# Fitting a nanobody to a NUDIX domain

The surface this nanobody covers is a stretch of helix and its neighboring loops on a NUDIX domain-containing protein from Burkholderiales. The helix mixes nonpolar and charged side chains, while the loops offer both side chains and backbone to bind.

The target sequence: MTRMQSVVDVHVLFLNDQNECLFIQRANTGHRDGQYSLVAGHLEPGESIEACAIRESMEEAGVTIAPGTLDFALVMRRDSEQNRISFFLSCRSWEGVLTNMEPHKCSGFVWAKLDYPPAPTVDYVANALERIREGVQLADFKP

The starting nanobody: EVQLVESGGGLVQAGGSLRLSCVASGINSDLGMMAWYRQPPGNERDWVATIYRDLTNYADSVKGRFTVSRDNAKNTLYLQMNSLEPEDTATYYCWDVRREIWGQGTLVTVSS

Backbone model:
């Protein structure tokens, strides 16, 4: 009997003083290019959820997040071929200036309100933002 | 068990230089994302610098004066501190992001 396997990824909602969230536009990735998403990446072996968020934020946006300053927002199971578990953490405090560190995979950053994300936003990301606004902590998503 | 041990702190006159080291022991893989923080007397820890692969980032108060680097063969993180000012007086800590551990700290005192 084979256990179901899942890919774990972690997303970071950078929230500014005006309650806008940072979106990144995908480019040249082969998947959903031109759509907006969040700073995010896969959990590596032996890595905590917080450590993954901190690492991806430096890698993609060039900022340092201090330990203990991320807040839980949502966990979502994505019922897809990969069977993903997606964590969403919010961040209101960071060191450095948010900078597009991967311009070959990201065409730009934009600030937008959670209830009016840029068009088009990746489907599960748009759903997650709606769930977060509703105060939901656990969601299932089927594309 | 993994430990981080800072060294190289001490007393230095304003305008002087120091190099801090942070040696990671009990590690059997390369260092990942690492950072330097400092805690001035009676204050909270403040971020100083971060290094991840070829990426480095610095607090505005130390840009141009401090340089973070590492030697993966020795599992050692460095902080080169130049043009030291009395405001740089603090206990300096290294932090390993992936392992979520702090060093014990090394004291830097900058006299005017």

Residues are numbered sequentially along each chain, not by an antibody scheme. At the start, the binder's Met33 and Val97 cover the helix's Ile54, and its Tyr52 and Arg53 meet the helix's Glu59. Over the target's loops lie the binder's Trp47, Thr50, Asn57 and Trp95.

Every structure and binding change here comes from a computer prediction, not a measurement. Each round mutates the template, meaning the best design so far.

## Round 1: Asn57 to Glu

Problem: What does an acid do at this CDR2 position?

Solution: With Asn57 changed to Glu, predicted affinity decreases. Asn57 hydrogen-bonds to the backbone of the target's Gly62, whereas Glu only rests against the target's Met58. Glutamate has no side-chain hydrogen to donate, which may explain the lost bond. The template keeps Asn.

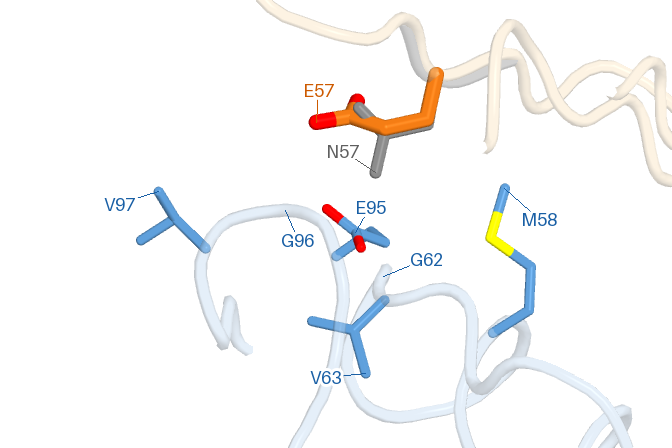
Asn57 to Glu near the target's Met58 and Gly62, with the old side chain gray, the new one orange and target residues blue. Only one of the repeated predictions is pictured each time, with dashes for its possible hydrogen bonds; a bond that most other predictions lack is treated as absent in the text.

## Round 2: Arg98 to Phe

Problem: How does an aromatic ring compare with a positive charge in CDR3?

Solution: Arg98 to Phe increases predicted affinity. The arginine hydrogen-bonds to the backbone of the target's Pro45, while Phe lies against Ala51, Ile54 and Arg55 of the helix. Covering that largely nonpolar patch is a plausible source of the gain.

The pose also shifts. The binder's Trp47 trades the target's Thr64 for Gly96, its Leu55 reaches Glu59, and its Tyr52 loses a hydrogen bond to Glu59. Phe98 joins the template.

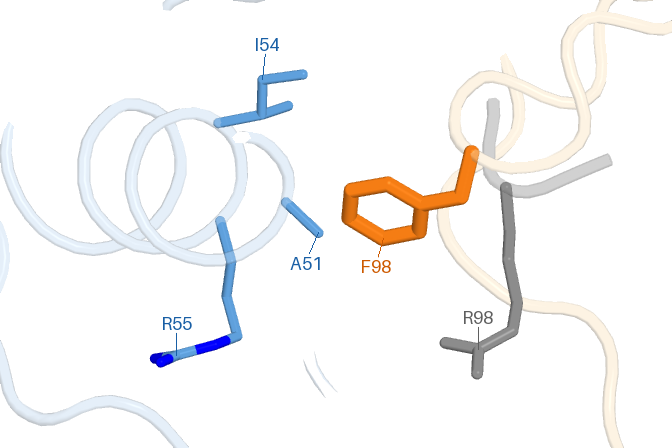
Arg98 to Phe beside the target's Ala51, Ile54 and Arg55, with the old binder laid onto the new pose.

## Round 3: Tyr52 to Pro

Problem: What happens with proline at this CDR2 site?

Solution: Predicted affinity falls sharply for Tyr52 to Pro. Tyrosine rests on the target's Arg55 and Glu59, but the variant cannot be placed reliably, so its contacts are unknown. Proline removes the aromatic surface and constrains the backbone, and either could matter. Tyr stays.

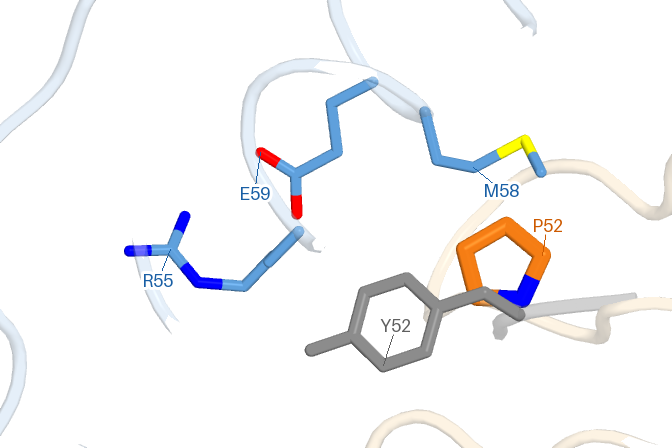
Tyr52 to Pro near the target's Arg55, Met58 and Glu59.

## Round 4: Tyr52 to Thr

Problem: How does a smaller hydroxyl-bearing residue fare here?

Solution: Tyr52 to Thr brings a large decrease in predicted affinity. Threonine only grazes the target's Met58, giving up tyrosine's contacts with Arg55 and Glu59. The pose moves, and the binder's Arg53 loses its salt bridge to Glu59. A hydroxyl alone seems no substitute for the ring, and the template is unchanged.

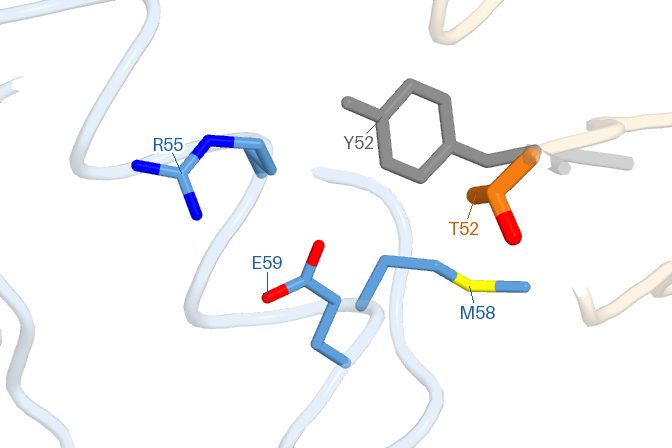
Tyr52 to Thr, shown with the target's Arg55, Met58 and Glu59.

## Round 5: Met33 to Ile

Problem: What does a branched side chain do in CDR1?

Solution: Changing Met33 to Ile lowers predicted affinity steeply. Methionine touches the target's Ile54 and Met58, while isoleucine touches Arg55 and Met58. The binder's Trp95 picks up Ile54, but its Phe98 loses both Ala51 and Ile54. That disturbance of a neighbor may be the real cost. Met33 remains.

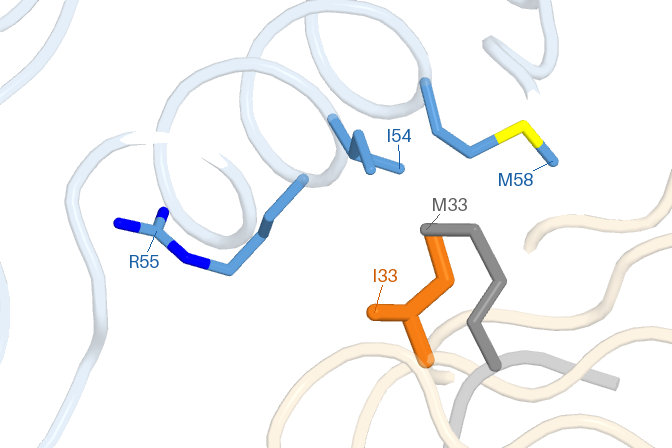
Met33 to Ile against the target's Ile54, Arg55 and Met58.

## Round 6: Leu55 to Phe

Problem: How does a ring perform at the binder's position 55?

Solution: Predicted affinity is far lower with Leu55 to Phe. Both side chains contact the target's Met58 and Glu59, although the binder's Tyr52 now loses Glu59. The ring may fit less comfortably, but the contacts do not explain so large a drop. Leu is retained.

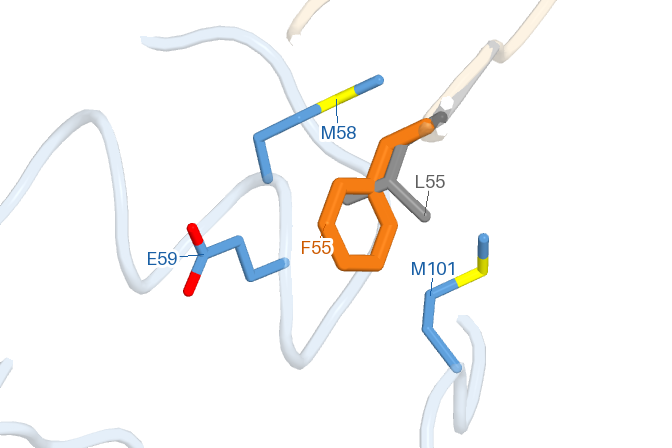
Leu55 to Phe near the target's Met58, Glu59 and Met101.

## Round 7: Leu55 to Met

Problem: And a flexible nonpolar chain in the same place?

Solution: Leu55 to Met decreases predicted affinity, though less than Phe does. Methionine keeps leucine's contacts with the target's Met58 and Glu59, and the binder's Tyr52 again parts from Glu59. Shape may matter here as well as hydrophobicity. The template keeps Leu.

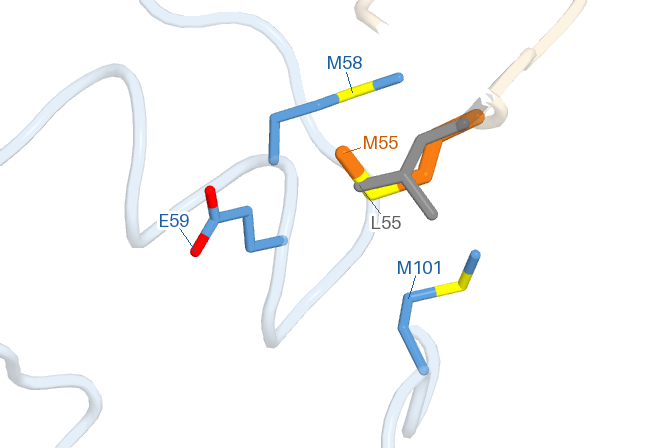
Leu55 to Met alongside the target's Met58, Glu59 and Met101.

## Round 8: Leu55 to Arg

Problem: What does a positive charge do near the target's acidic residues?

Solution: Swapping Leu55 for Arg reduces predicted affinity. Arginine preserves the contacts with the target's Met58 and Glu59, and adds a hydrogen bond to the Glu59 backbone and a salt bridge to Glu102. These contacts leave the decrease unexplained. Since all three replacements are larger than leucine, its compact shape may be what suits the site. Leu55 stays.

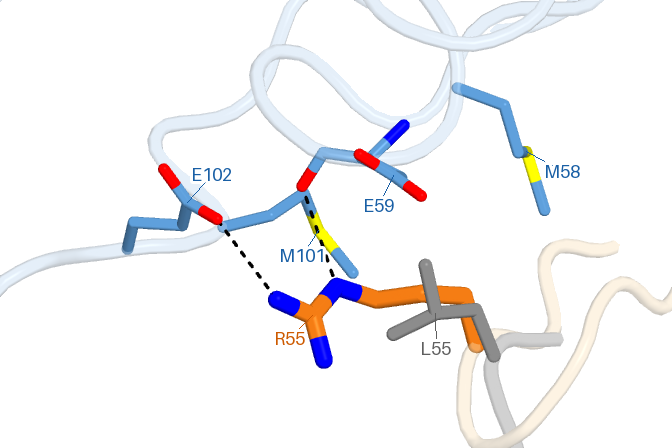
Leu55 to Arg with the target's Met58, Glu59, Met101 and Glu102.

## Round 9: Asn57 to Lys

Problem: How does a long, basic side chain behave at position 57?

Solution: Predicted affinity rises with Asn57 to Lys. In place of asparagine's hydrogen bond to the target's Gly62 backbone, lysine lies along Met58, Gly62 and Met101 and hydrogen-bonds to Thr99. It probably benefits from pairing a long carbon chain with a hydrogen-donating tip, which Glu lacks. Lys57 is carried forward alongside Phe98.

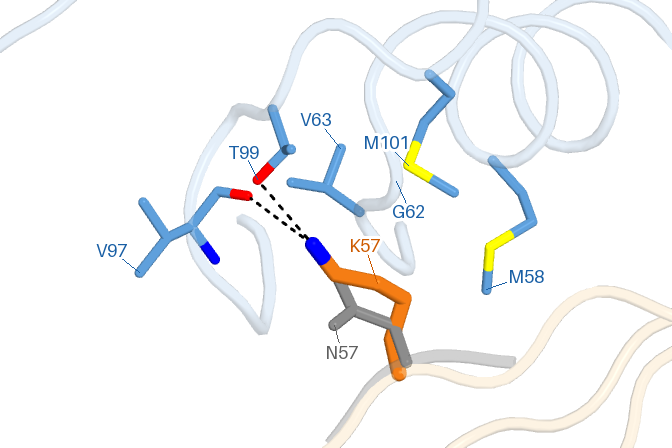
Asn57 to Lys among the target's Met58, Gly62, Thr99 and Met101.

## Round 10: Met33 to Val

Problem: What follows from a shorter branched residue in CDR1?

Solution: Met33 to Val leaves predicted affinity about the same. Valine exchanges the target's Ile54 and Met58 for Arg55. The binder's Trp95 gains Ile54, its Leu55 moves from Met58 and Glu59 to Met101, and its Lys57 loses the bond to Thr99.

Unlike in the Ile variant, the binder's Phe98 keeps its contacts. That might explain the difference, although the two rounds use different templates. Met33 is kept.

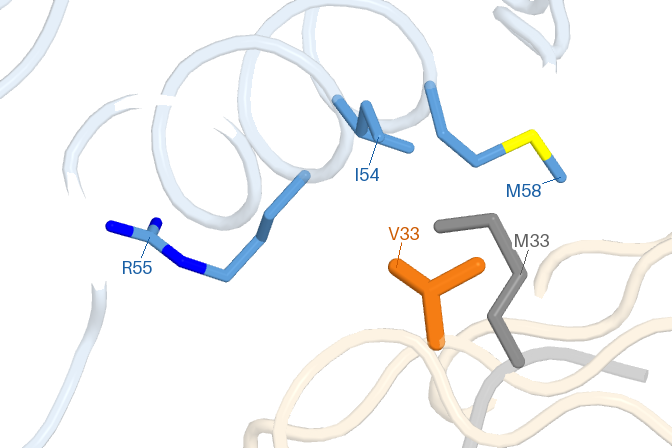
Met33 to Val near the target's Ile54, Arg55 and Met58.

## Round 11: Tyr52 to Glu

Problem: What is the effect of a negative charge at position 52?

Solution: Tyr52 to Glu causes a major drop in predicted affinity. In this template, tyrosine spans the target's Arg55, Met58 and Glu59. Glutamate touches only Glu59, bringing like charges together, and the binder's Lys57 loses its bond to Thr99. Repulsion probably compounds the loss of the ring. The mutation is dropped.

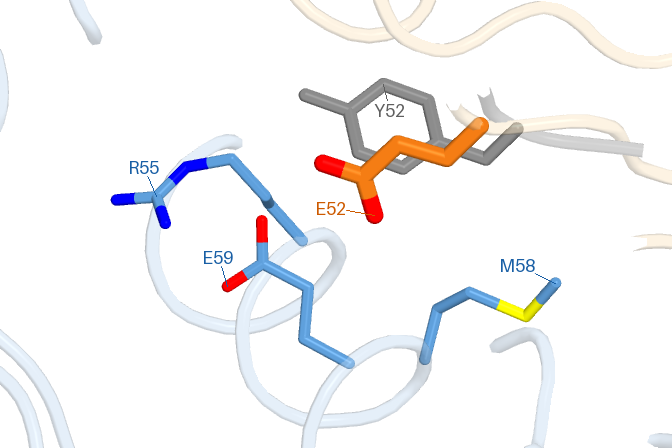
Tyr52 to Glu facing the target's Arg55, Met58 and Glu59.

## Round 12: Thr50 to Tyr

Problem: How does the interface respond to a larger residue at this CDR2 position?

Solution: With Thr50 changed to Tyr, predicted affinity decreases greatly. Threonine sits against the target's Met58 and Thr64 and hydrogen-bonds to the latter. The variant's binding arrangement is too uncertain to interpret, so crowding by the ring is only a guess. Thr50 stays.

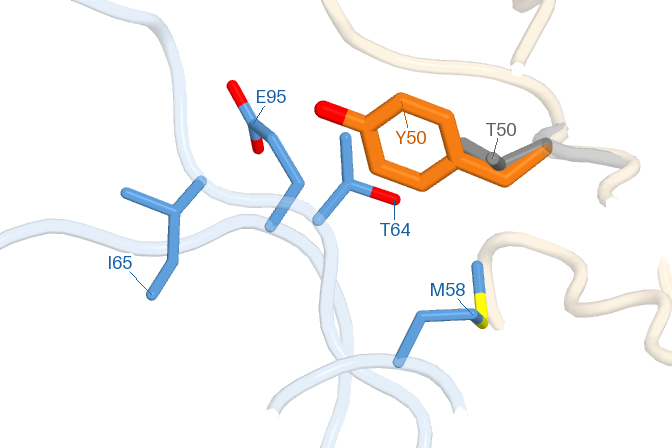
Thr50 to Tyr near the target's Met58 and Thr64, with the variant laid onto the earlier design's pose.

## Round 13: Phe98 to Arg

Problem: What does the original arginine do now that Lys57 is present?

Solution: Reverting Phe98 to Arg lowers predicted affinity. Phenylalanine's contacts with the target's Ala51 and Ile54 give way to a salt bridge with Glu44 and a hydrogen bond to the Pro45 backbone. The pose shifts, and the binder's Lys57 loses its bond to Thr99. As in round 2, covering the helix appears to be worth more than polar contacts beside it. The template keeps Phe.

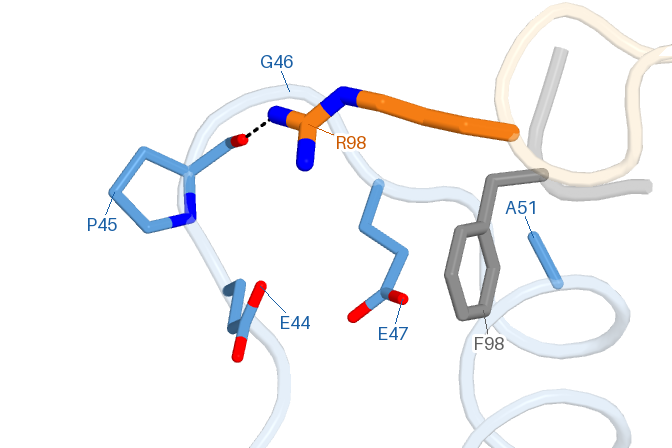
Phe98 to Arg near the target's Glu44, Pro45 and Ala51, with the old binder laid onto the new pose.

## Round 14: Tyr52 to Arg

Problem: How does a positive charge compare with tyrosine here?

Solution: Predicted affinity plunges with Tyr52 to Arg. Tyrosine's fit across the target's Arg55, Met58 and Glu59 is replaced by a complex too uncertain to read. Arginine could in principle pair with Glu59, yet it fares as poorly as Pro, Thr and Glu, suggesting that the aromatic ring is what counts. Tyr52 remains.

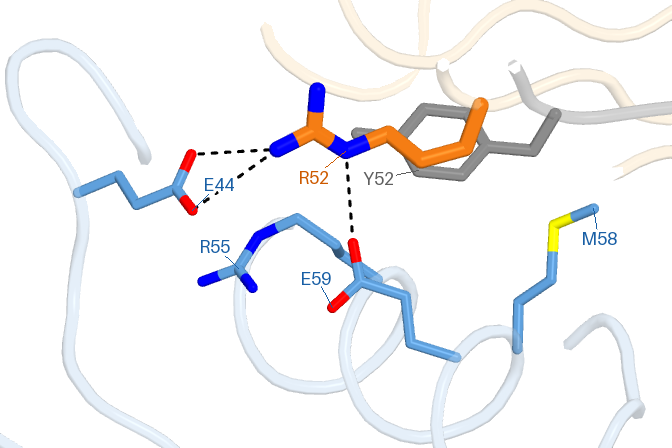
Tyr52 to Arg with the target's Glu44, Arg55, Met58 and Glu59.

## Round 15: Glu100 to Asp

Problem: What does shortening this CDR3 acid do?

Solution: Glu100 to Asp makes little difference to predicted affinity. Both residues touch the target's Pro67 and carry the same charge, so the extra carbon appears to matter little. The template keeps Glu.

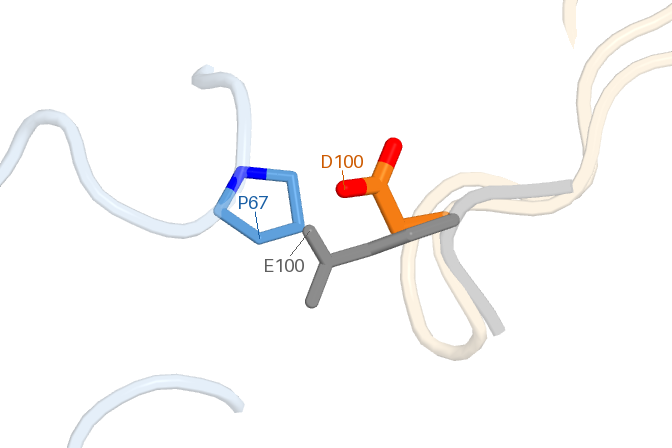
Glu100 to Asp beside the target's Pro67.

## The resulting design

The best design combines Arg98 to Phe with Asn57 to Lys. Its predicted affinity is far above that of the starting nanobody, and its interface is modelled with confidence.

Its sequence: EVQLVESGGGLVQAGGSLRLSCVASGINSDLGMMAWYRQPPGNERDWVATIYRDLTKYADSVKGRFTVSRDNAKNTLYLQMNSLEPEDTATYYCWDVFREIWGQGTLVTVSS

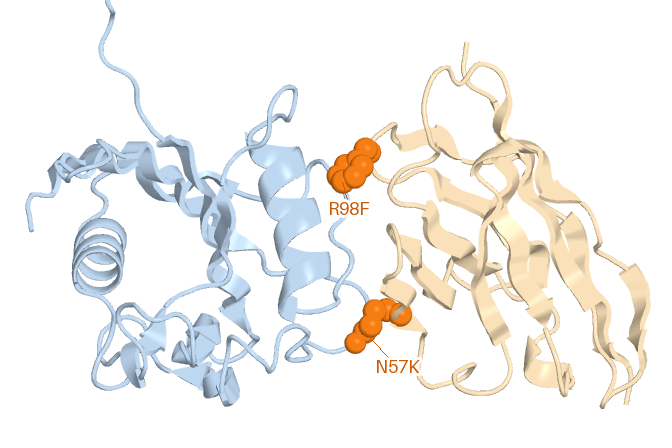
The whole final complex, with the target pale blue, the binder pale orange and the side chains that differ from the start as orange spheres.

## What this target wants from a binder

The predictions favor broad coverage of the target's helix, with polar contacts on its loops. On the binder, that means an aromatic Phe98 over Ala51 and Ile54, Tyr52 across Arg55, Met58 and Glu59, and a compact Leu55 on Met58 and Glu59. A long, hydrogen-donating Lys57 reaches the target's Thr99, and a small, polar Thr50 bonds to Thr64.

Several binder residues that were never mutated complete the modelled interface. Arg53 forms a salt bridge with the target's Glu59, Tyr37 and Trp47 meet Glu95, and Trp95 covers Ala66 and Pro67. Elsewhere there is some freedom, as binder position 33 accepts Met or Val and position 100 accepts Glu or Asp.

The predictions argue against replacing the binder's Tyr52 with a nonaromatic residue, enlarging Thr50 or Leu55, or placing Ile at 33 or Glu at 57. They also caution against choosing a residue for its salt bridge alone: arginine forms one at binder positions 55 and 98, yet in both places the nonpolar side chain is predicted to bind more tightly.